Antibody Fv design against an Hsp20/alpha crystallin family protein from Phycisphaerae

Target sequence, possibly a single domain of the protein: MPIETASEGLFGHLGRGAGKMTDPLQKGFVVYSSDTWTPNVNLYETPASYFVCVDLAGVDKEKIDVEVVNQRLTLKGSRLVPSPDFPDVPGESDPAQKRARVHLMEIDHGPFSRVVELPPDANRDGIVANYRQGMLWIEIPRT

Starting Fv, heavy and light chains: VH: EVQLQQSGAELVKPGASVKLSCTASGFTFTNYIMHWVKQRPEQGLEWIGRITPSNGATRYDPKFQGKATITADTSSNSAYLQVSSLTSEDTAVYYCARHYFLDTYFDYWGQGTSVTVSS VL: DIQMTQTTSSLSASLGDRVTISCRASQDILGFLNWYQQKPDGTVKLLIYYADDLYSGVPSRFSGSGSGTDYSLTISNLEQEDVATYFCQQHFGGIWTFGGGTKLEIK

Predicted complex (target, then binder):
Amino acid sequence: MPIETASEGLFGHLGRGAGKMTDPLQKGFVVYSSDTWTPNVNLYETPASYFVCVDLAGVDKEKIDVEVVNQRLTLKGSRLVPSPDFPDVPGESDPAQKRARVHLMEIDHGPFSRVVELPPDANRDGIVANYRQGMLWIEIPRT
Amino acid sequence: EVQLQQSGAELVKPGASVKLSCTASGFTFTNYIMHWVKQRPEQGLEWIGRITPSNGATRYDPKFQGKATITADTSSNSAYLQVSSLTSEDTAVYYCARHYFLDTYFDYWGQGTSVTVSS
Amino acid sequence: DIQMTQTTSSLSASLGDRVTISCRASQDILGFLNWYQQKPDGTVKLLIYYADDLYSGVPSRFSGSGSGTDYSLTISNLEQEDVATYFCQQHFGGIWTFGGGTKLEIK
């Protein structure tokens, strides 16, 4: 079984292969602190304003930091590690048999940072932000 | 608990200036944008402008550009509105209101300050 | 500049009625619209934001609707405490504009 680097992965119990290490997945996950992840954004232009839409589903809105300096919009914050509370298997007492198996793990978590270059006529003095339904909308009026 | 306490009524002469205050308590002042709103007697509400207290940035309705000046003092949790070159058209009640920077609405308003401009 | 028009300046209705207050924008404002209530003593409170979201603590007999240029506030089962002037407010373009207000009275 190949040795995996956990740059983005989740390692769990179970393993699989030979050896006590039964993969990093089988014996105690190695939970790596991620570097900052970069939220996806859309930038729209209307006659009156630019709009930036940022996908920040699951982020606590009170922990979002938004700043515009030198026509650069900077977004920072953090998204909690997913920690689902899966139902117990009836009658199963072995902790290793109660662990979820990960088949796909693509949702970023931990600290995030994003920089968006704004057009020269973006007026930072009139910024209006709205976090709603997991999306952060930022209106930046044009001069 | 949340309070926006506005300064008392003003009686002023044409051509003078007036400076109104709005003092916040019960919340973190620097997390909010402060707005000023004018209401003439028996008239509707007019937005004057806003200030971001954390960095001093302002924006005004064009009708009030040069007429109104909005400032804030984070050490006293206060926002101020100065209205210059007063005329009878400036006789109004002036409200302050707060706006959490990640929302789009004014969720708390001060009690209003009456300004009367008369000769 | 975006103009907000409330064509009905005064409205009279009976207790228990359903009333609808209209607000029209001079251009599409993308649902960037709030509704406020001003009581006769001057007290102003938020009712609705983003056209149709009910603010926390506001009675469910209040509702908002609309899109584009046309918006409404509906009050079902009108109560005496609803005597007030109602203002729409848009914030598209980073300039905040109120409608002229609709005064609601109980007959």
């Amino acid at each position: 079984m190949p040795i995996e680097t956990a740059s983005e992965g989740l390692f769990g119990h179970l393993g699989r292969g030979a050896g006590k290490m039964t993969d990093p997945l089988q014996k105690g996950f190695v939970v790596y602190s991620s570097d900052t992840w970069t939220p996806n954004v859309n930038l729209y232009e209307t006659p009156a304003s630019y709009f930036v839409c940022v996908d920040l589903a699951g982020v606590d809105k009170e922990k979002i930091d938004v700043e515009v300096v030198n026509q650069r919009l900077t977004l920072k914050g953090s998204r909690l590690v997913p920690s689902p509370d899966f139902p117990d298997v009836p009658g199963e007492s072995d902790p290793a048999q109660k662990r979820a198996r990960v088949h796909l793990m693509e949702i970023d978590h931990g600290p995030f940072s994003r920089v968006v270059e704004l057009p020269p006529d973006a007026n930072r003095d009139g910024i209006v932000a709205n976090y709603r339904q997991g999306m952060l909308w930022i209106e930046i009026p044009r001069t | 608990e949340v309070q926006l306490q506005q300064s008392g009524a003003e009686l002023v002469k044409p051509g003078a200036s007036v400076k109104l205050s709005c003092t916040a308590s019960g919340f973190t002042f620097t997390n909010y944008i402060m707005h000023w709103v004018k209401q003439r007697p028996e008239q509707g509400l007019e937005w004057i402008g806003r200030i971001t207290p954390s960095n001093g940035a302002t924006r005004y309705d064009p009708k009030f550009q040069g007429k109104a000046t909005i400032t804030a003092d984070t050490s006293s949790n206060s926002a101020y509105l100065q209205v210059s070159s007063l005329t009878s058209e400036d006789t109004a009640v002036y409200y302050c209101a707060r706006h959490y920077f990640l929302d789009t609405y004014f969720d708390y308003w001060g009690q209003g300050t009456s300004v009367t401009v008369s000769s | 500049d975006i103009q907000m028009t409330q064509t009905t300046s005064s409205l009279s209705a009976s207790l228990g009625d359903r009333v609808t207050i209209s607000c029209r924008a001079s251009q599409d404002i993308l649902g960037f619209l709030n509704w406020y209530q001003q009581k006769p003593d001057g007290t102003v409170k938020l009712l609705i934001y983003y056209a149709d979201d009910l603010y926390s603590g506001v009675p469910s007999r209040f509702s908002g609707s609309g899109s584009g240029t046309d918006y409404s506030l509906t009050i079902s089962n009108l109560e005496q405490e609803d005597v007030a002037t109602y203002f729409c407010q848009q914030h598209f373009g980073g300039i905040w504009t109120f409608g002229g207000g609709t005064k609601l009275e109980i007959k």

The site lay mostly on strands of the target, with helical Lys61 and the loop around Asp125 also taking part. In the starting design, heavy CDR3 met target Lys61, Ile64 and the stretch from Ala129 to Tyr131, while heavy CDR2 covered the loop. The light chain reached target Ala48, Phe51, Val128, Arg132 and Glu139.

Every structure and effect described here was computed by modelling the interface, and none was measured. Binder residues are marked heavy or light, and numbering is sequential along each chain rather than by an antibody scheme. Each candidate was built from and compared with the working design, meaning the best one up to that point.

1. Heavy D103N appeared in the prediction to impair binding severely. Heavy Asp103 had formed a salt bridge with target Lys61 and a backbone-to-backbone hydrogen bond with target Ala129. Asparagine is about the same size but uncharged, which suggested that the charge facing the lysine mattered. The candidate could not be placed reliably on the target, so its contacts were unknown, and the edit was dropped.

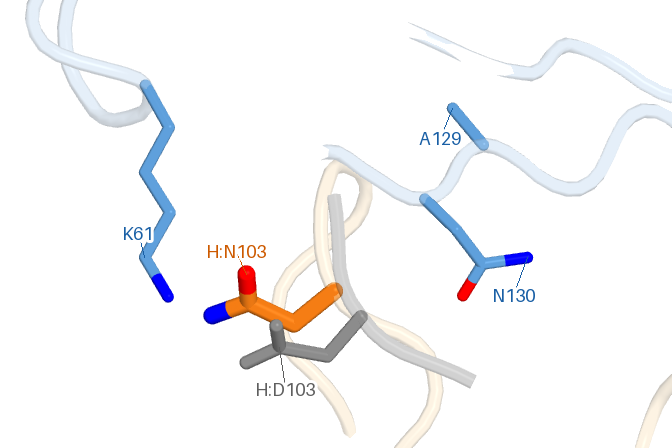
Heavy D103N beside target Lys61, Ala129 and Asn130, with the old side chain in gray, the new one in orange and target residues in blue. Throughout, dashed lines are the polar contacts of just the one model drawn; the text counts only contacts that most of the models share.

2. Light G93S was predicted to be highly detrimental to binding relative to the working design. The backbone of light Gly93, in CDR3, had hydrogen-bonded to target Glu139. Glycine fits tight spaces and unusual backbone angles, so even a serine may have crowded or reshaped the loop, although no dependable pose emerged to confirm this. Glycine stayed.

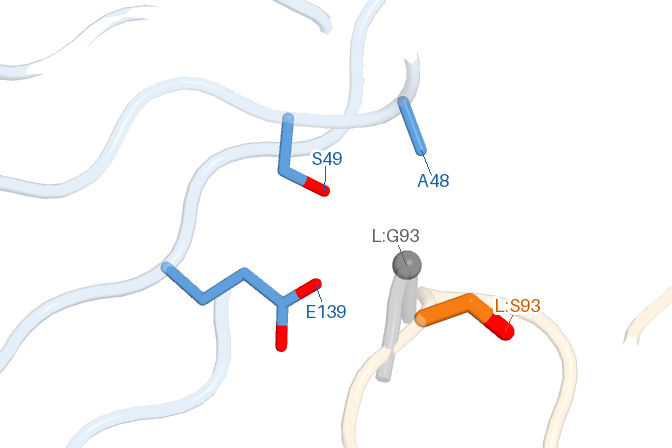
Light G93S, laid onto the earlier design's pose, with target Ala48, Ser49 and Glu139.

3. This candidate combined heavy R59D, heavy L102F and light G93F, and as modelled it impaired binding greatly. Heavy Arg59 had rested on target Pro141, and heavy Leu102 had packed against target Lys61 and Ile64 while its backbone paired with target Tyr131. The edits reversed a charge, enlarged a central hydrophobic residue and again replaced the glycine by target Glu139. The last change might have been enough, given candidate 2, but the pose was uncertain and the effects could not be separated. None was kept.

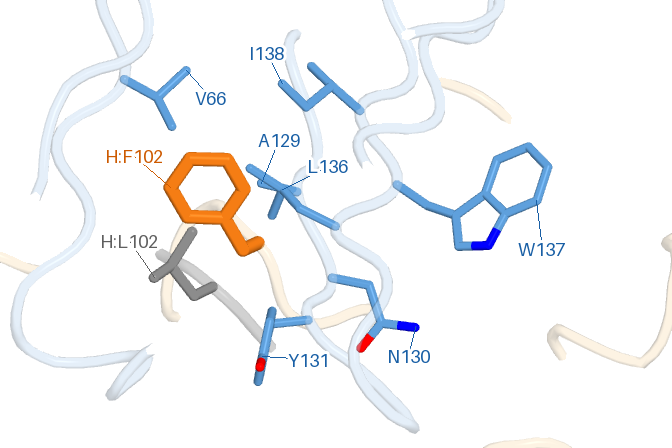
Heavy L102F, superimposed on the earlier design's pose, with target Val66, Ala129, Asn130, Tyr131, Leu136, Trp137 and Ile138.

4. The light F32M variant, set against the working design, was predicted to be a roughly equivalent binder. Light Phe32, in CDR1, had lain against target Phe51, and methionine did the same. A flexible hydrophobic side chain seemed able to stand in for the aromatic ring. With nothing gained, phenylalanine was retained.

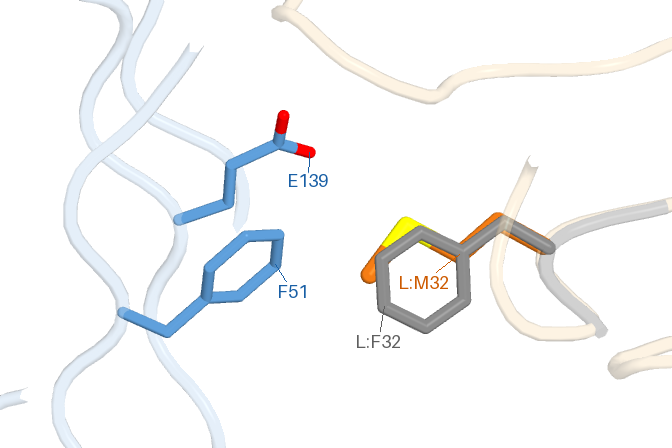
Light F32M with target Phe51 and Glu139.

5. Heavy T58E, light Y50P and light D53T together appeared to weaken modelled binding sharply. In light CDR2, Tyr50 had packed against target Arg132 and Asp53 had formed a salt bridge with it, whereas heavy Thr58 only grazed target Asp125. Taking both the ring and the acid away from that arginine was a plausible cause, and proline may also have distorted the loop. No edit was isolated and no trustworthy pose was obtained. The working design stood.

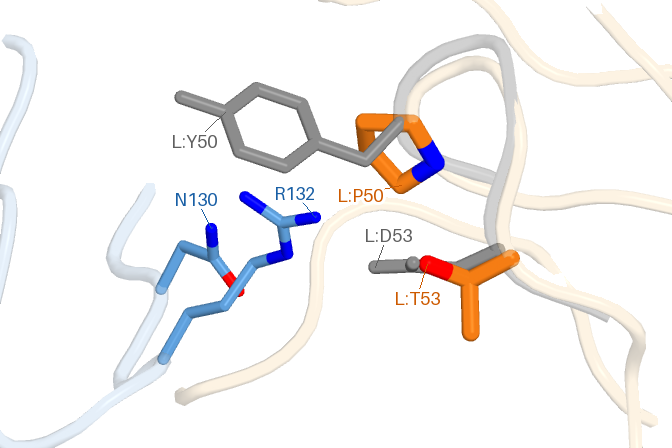
Light Y50P and D53T, laid onto the earlier design's pose, with target Asn130 and Arg132.

6. Heavy T104H was computed to be strongly detrimental to binding. Heavy Thr104, in CDR3, had sat against target Asn130. The histidine candidate had no well-defined placement, and one reading was that its ring needed more room than this spot on the target strand offered. It was set aside.

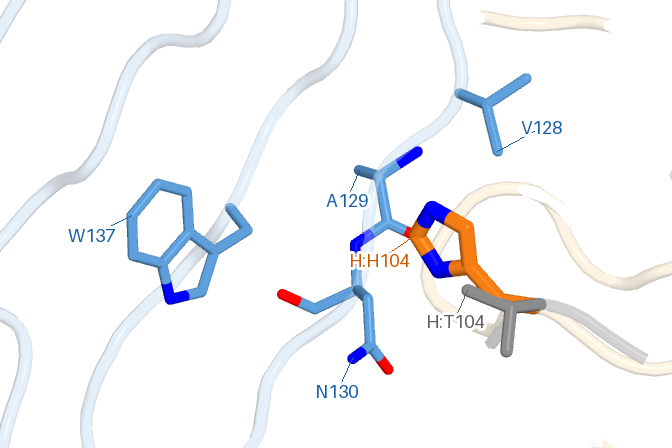
Heavy T104H with target Val128, Ala129, Asn130 and Trp137.

7. The edit modelled here was heavy T104P, and it appeared to enhance binding. Proline packed against target Asn130 as threonine had, and heavy Arg59 gained a contact with target Asp125. Proline is compact and restricts the backbone, so it may have held heavy CDR3 in a shape suited to the strand. This candidate became the working design.

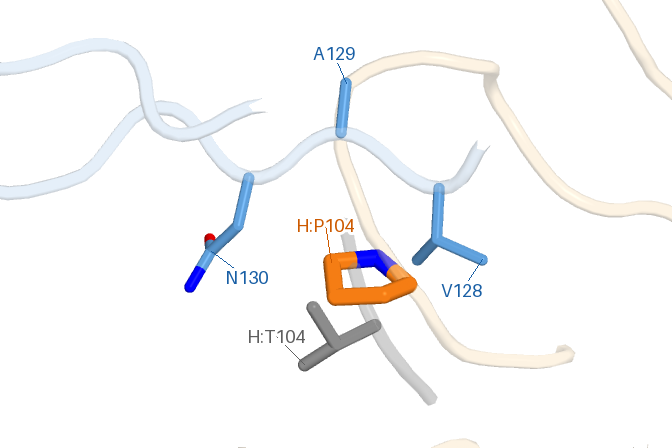
Heavy T104P with target Val128, Ala129 and Asn130.

8. The heavy N31R variant was a stronger predicted binder than the working design. Heavy Asn31, in CDR1, had made no consistent contact with the target. Arginine formed a salt bridge with target Asp65 and hydrogen bonds to the backbone of target Glu62 and Ile64. Its length and positive charge probably let it use an acid and backbone carbonyls that asparagine could not reach. The edit was carried forward alongside heavy T104P.

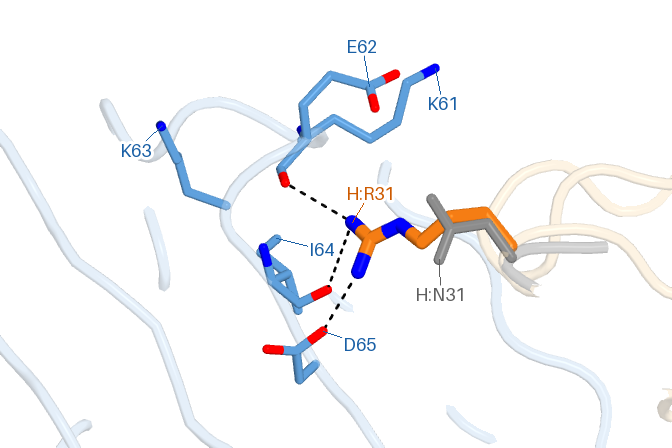
Heavy N31R with target Lys61, Glu62, Lys63, Ile64 and Asp65.

9. Heavy D103E appeared to have essentially no effect on predicted binding. Glutamate kept the salt bridge to target Lys61 and also packed against it, while heavy Pro104 picked up a contact with target Val128. Read with candidate 1, this suggested that negative charge counted for more here than side-chain length. The added contacts brought no clear benefit, and aspartate stayed.

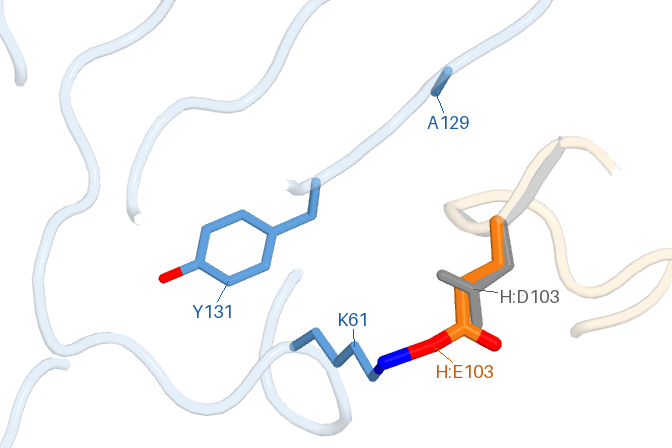
Heavy D103E with target Lys61, Ala129 and Tyr131.

10. Heavy P104F was expected to be very detrimental to binding relative to the working design. Proline had rested on target Asn130, and with phenylalanine the complex could not be modelled with confidence. Histidine and phenylalanine had now both fared badly where threonine and proline fitted, which pointed to a limit on size. Proline was retained.

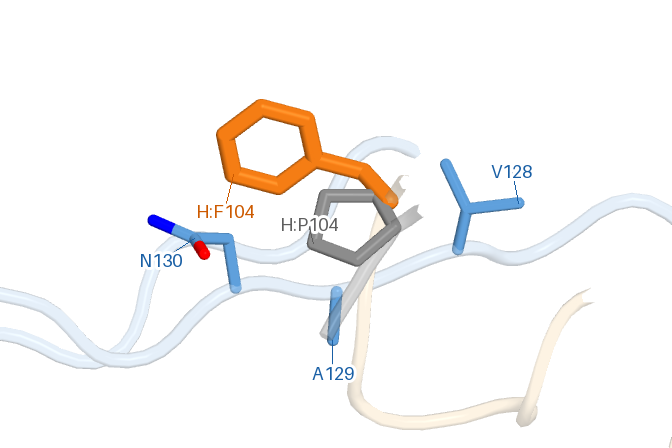
Heavy P104F with target Val128, Ala129 and Asn130.

11. Light F92Y was modelled next, and it appeared to leave binding about the same. Like phenylalanine, tyrosine at this CDR3 position packed against target Ala48 and Phe51, and it added hydrogen bonds to target Thr46 and the Ala48 backbone. Elsewhere, heavy Arg50 gained a hydrogen bond to the backbone of target Gly126, heavy Arg59 lost its contact with that residue, and heavy Ala57 settled against target Asp125. The new hydrogen bonds may only have repaid the cost of displacing water. The edit was not adopted.

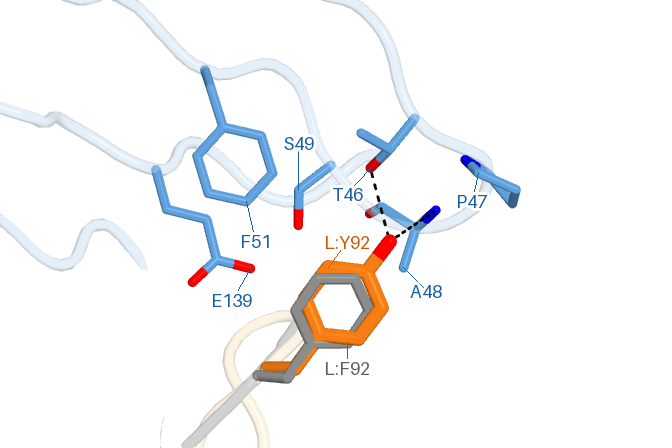
Light F92Y with target Thr46, Pro47, Ala48, Ser49, Phe51 and Glu139.

12. The variant with heavy R31T, heavy T58N and light W96V was a far weaker predicted binder than the working design. Threonine lacks the reach and charge with which heavy Arg31 had engaged target Asp65 and the nearby backbone. Valine offers much less surface than light Trp96, which had covered target Val128, while heavy Thr58 had scarcely met the target. Losing the arginine, the tryptophan or both was the likely cause, but the pose was too uncertain to say more. The candidate was discarded.

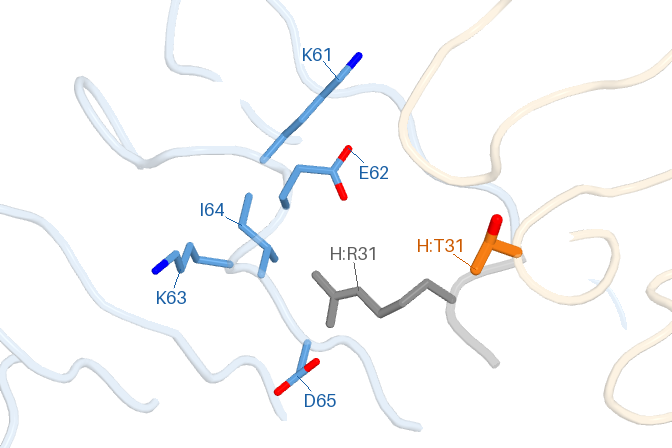
Heavy R31T with target Lys61, Glu62, Lys63, Ile64 and Asp65.

13. Heavy T58N, heavy F101Y and light F92M together appeared to improve predicted binding. Heavy Tyr101, in CDR3, kept the packing that phenylalanine had made with target Val66 and added hydrogen bonds to the backbone of target Ile64 and Val66. Neighbouring heavy Leu102 also gained contact with that valine. Heavy Asn58 only brushed target Asp125, as threonine had, and light Met92 gave up the packing on target Ala48 and Phe51 for a marginal contact with Glu139. The tyrosine hydroxyl offered the most direct explanation, although no candidate tested it alone. All three edits entered the working design.

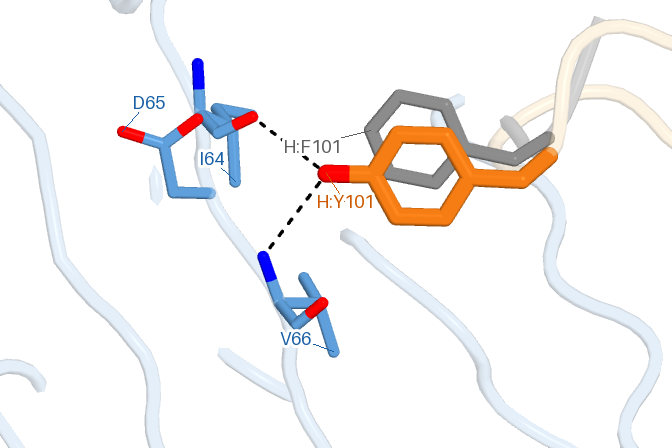
Heavy F101Y with target Ile64, Asp65 and Val66.

14. The combination of heavy A57N, heavy D103E and light F32G was predicted to be highly detrimental to binding. Heavy Asn57 kept little of alanine's packing on target Asp125, and the hydrogen bond from heavy Arg50 moved from the backbone of target Ile127 to that of Asp125. Heavy Glu103 held the salt bridge to target Lys61, but heavy Leu102 lost contact with that lysine. Light Gly32 no longer reached target Phe51, though light Leu30 moved against it and light Asp52 gained a salt bridge with target Arg132. Since methionine had been tolerated at light 32, removing the hydrophobic side chain altogether may have contributed, but that edit was not isolated. None was carried forward.

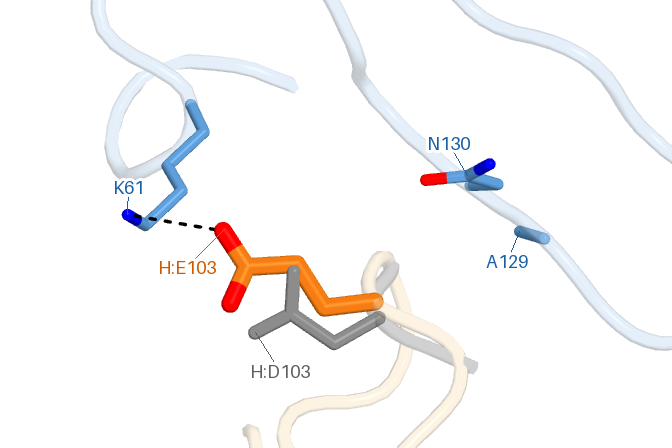
Heavy D103E with target Lys61, Ala129 and Asn130.

15. Heavy A57N was then modelled alone, and it appeared to leave binding largely unaffected. Alanine at this CDR2 position had packed against target Asp125, whereas asparagine only skimmed target Arg124 and Asp125. Heavy Arg50 again switched its hydrogen bond from the backbone of target Ile127 to that of Asp125. This region seemed to absorb the rearrangement, so the edit by itself did not account for candidate 14. Alanine stayed.

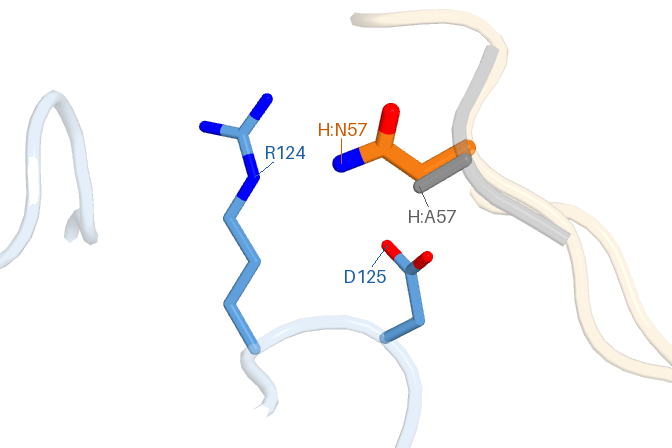
Heavy A57N with target Arg124 and Asp125.

16. The variant with heavy A57N, heavy D103E and light I95L, set against the working design, was a weaker predicted binder. Heavy Asn57 and Arg50 behaved as in candidate 15. Heavy Glu103 kept its hold on target Lys61 and made a backbone hydrogen bond with target Ala129, but heavy Leu102 again lost its packing on the lysine. Neither isoleucine nor leucine at light 95, in CDR3, touched the target consistently. Each heavy edit had been neutral alone, D103E in an earlier design, so the cost may have come from their new context or from an indirect effect of light Leu95. The contacts did not settle which, and the working design was unchanged.

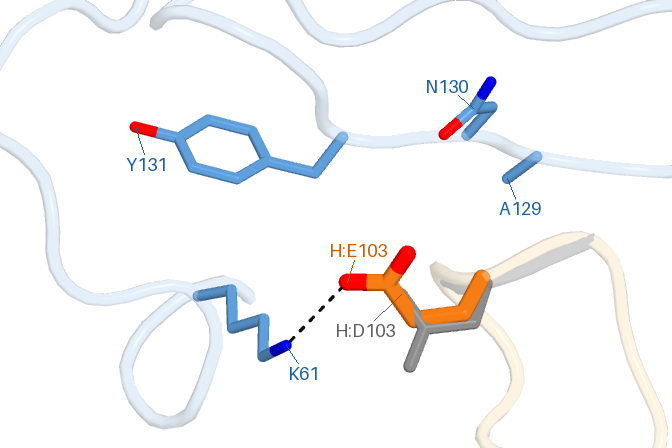
Heavy D103E with target Lys61, Ala129, Asn130 and Tyr131.

The best design overall was candidate 13, which carried heavy N31R, T58N, F101Y and T104P with light F92M. Its interface was modelled with confidence, and its predicted binding was far better than that of the starting design.

Final Fv: VH: EVQLQQSGAELVKPGASVKLSCTASGFTFTRYIMHWVKQRPEQGLEWIGRITPSNGANRYDPKFQGKATITADTSSNSAYLQVSSLTSEDTAVYYCARHYYLDPYFDYWGQGTSVTVSS VL: DIQMTQTTSSLSASLGDRVTISCRASQDILGFLNWYQQKPDGTVKLLIYYADDLYSGVPSRFSGSGSGTDYSLTISNLEQEDVATYFCQQHMGGIWTFGGGTKLEIK

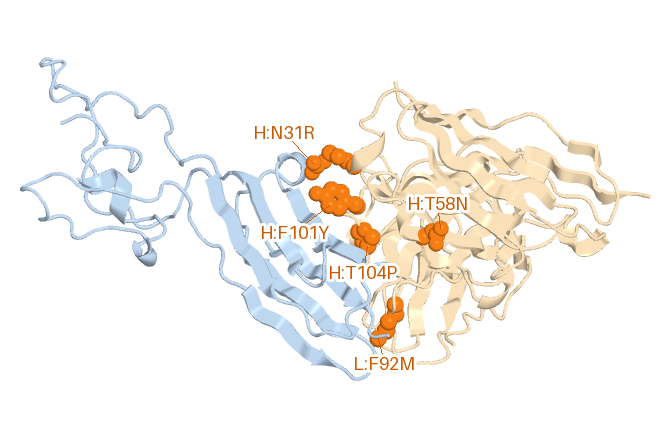
The whole final complex, with the target in pale blue, the binder in pale orange and the side chains that differ from the start as orange spheres.

The predictions favored an interface centred on heavy CDR3. Heavy 103 suited an acid facing target Lys61, and heavy 104 a compact residue against target Asn130, with proline the best of those tried. Heavy Leu102 supplied hydrophobic packing and backbone pairing with target Tyr131. Reaching the target segment from Ile64 to Val66 was also favored, through arginine at heavy 31 and probably through tyrosine at heavy 101.

On the light chain, the favored designs kept a sizeable hydrophobic residue at 32 for target Phe51 and glycine at 93 by target Glu139. They also kept light Tyr50 and Asp53 around target Arg132 and light Trp96 on target Val128, although these were only ever changed in combinations. Heavy 57, heavy 58 and light 92 allowed some variation. The predictions argued against neutralizing heavy 103, putting an aromatic ring at heavy 104, adding a side chain at light 93, or assuming that edits tolerated singly would remain harmless in a combination.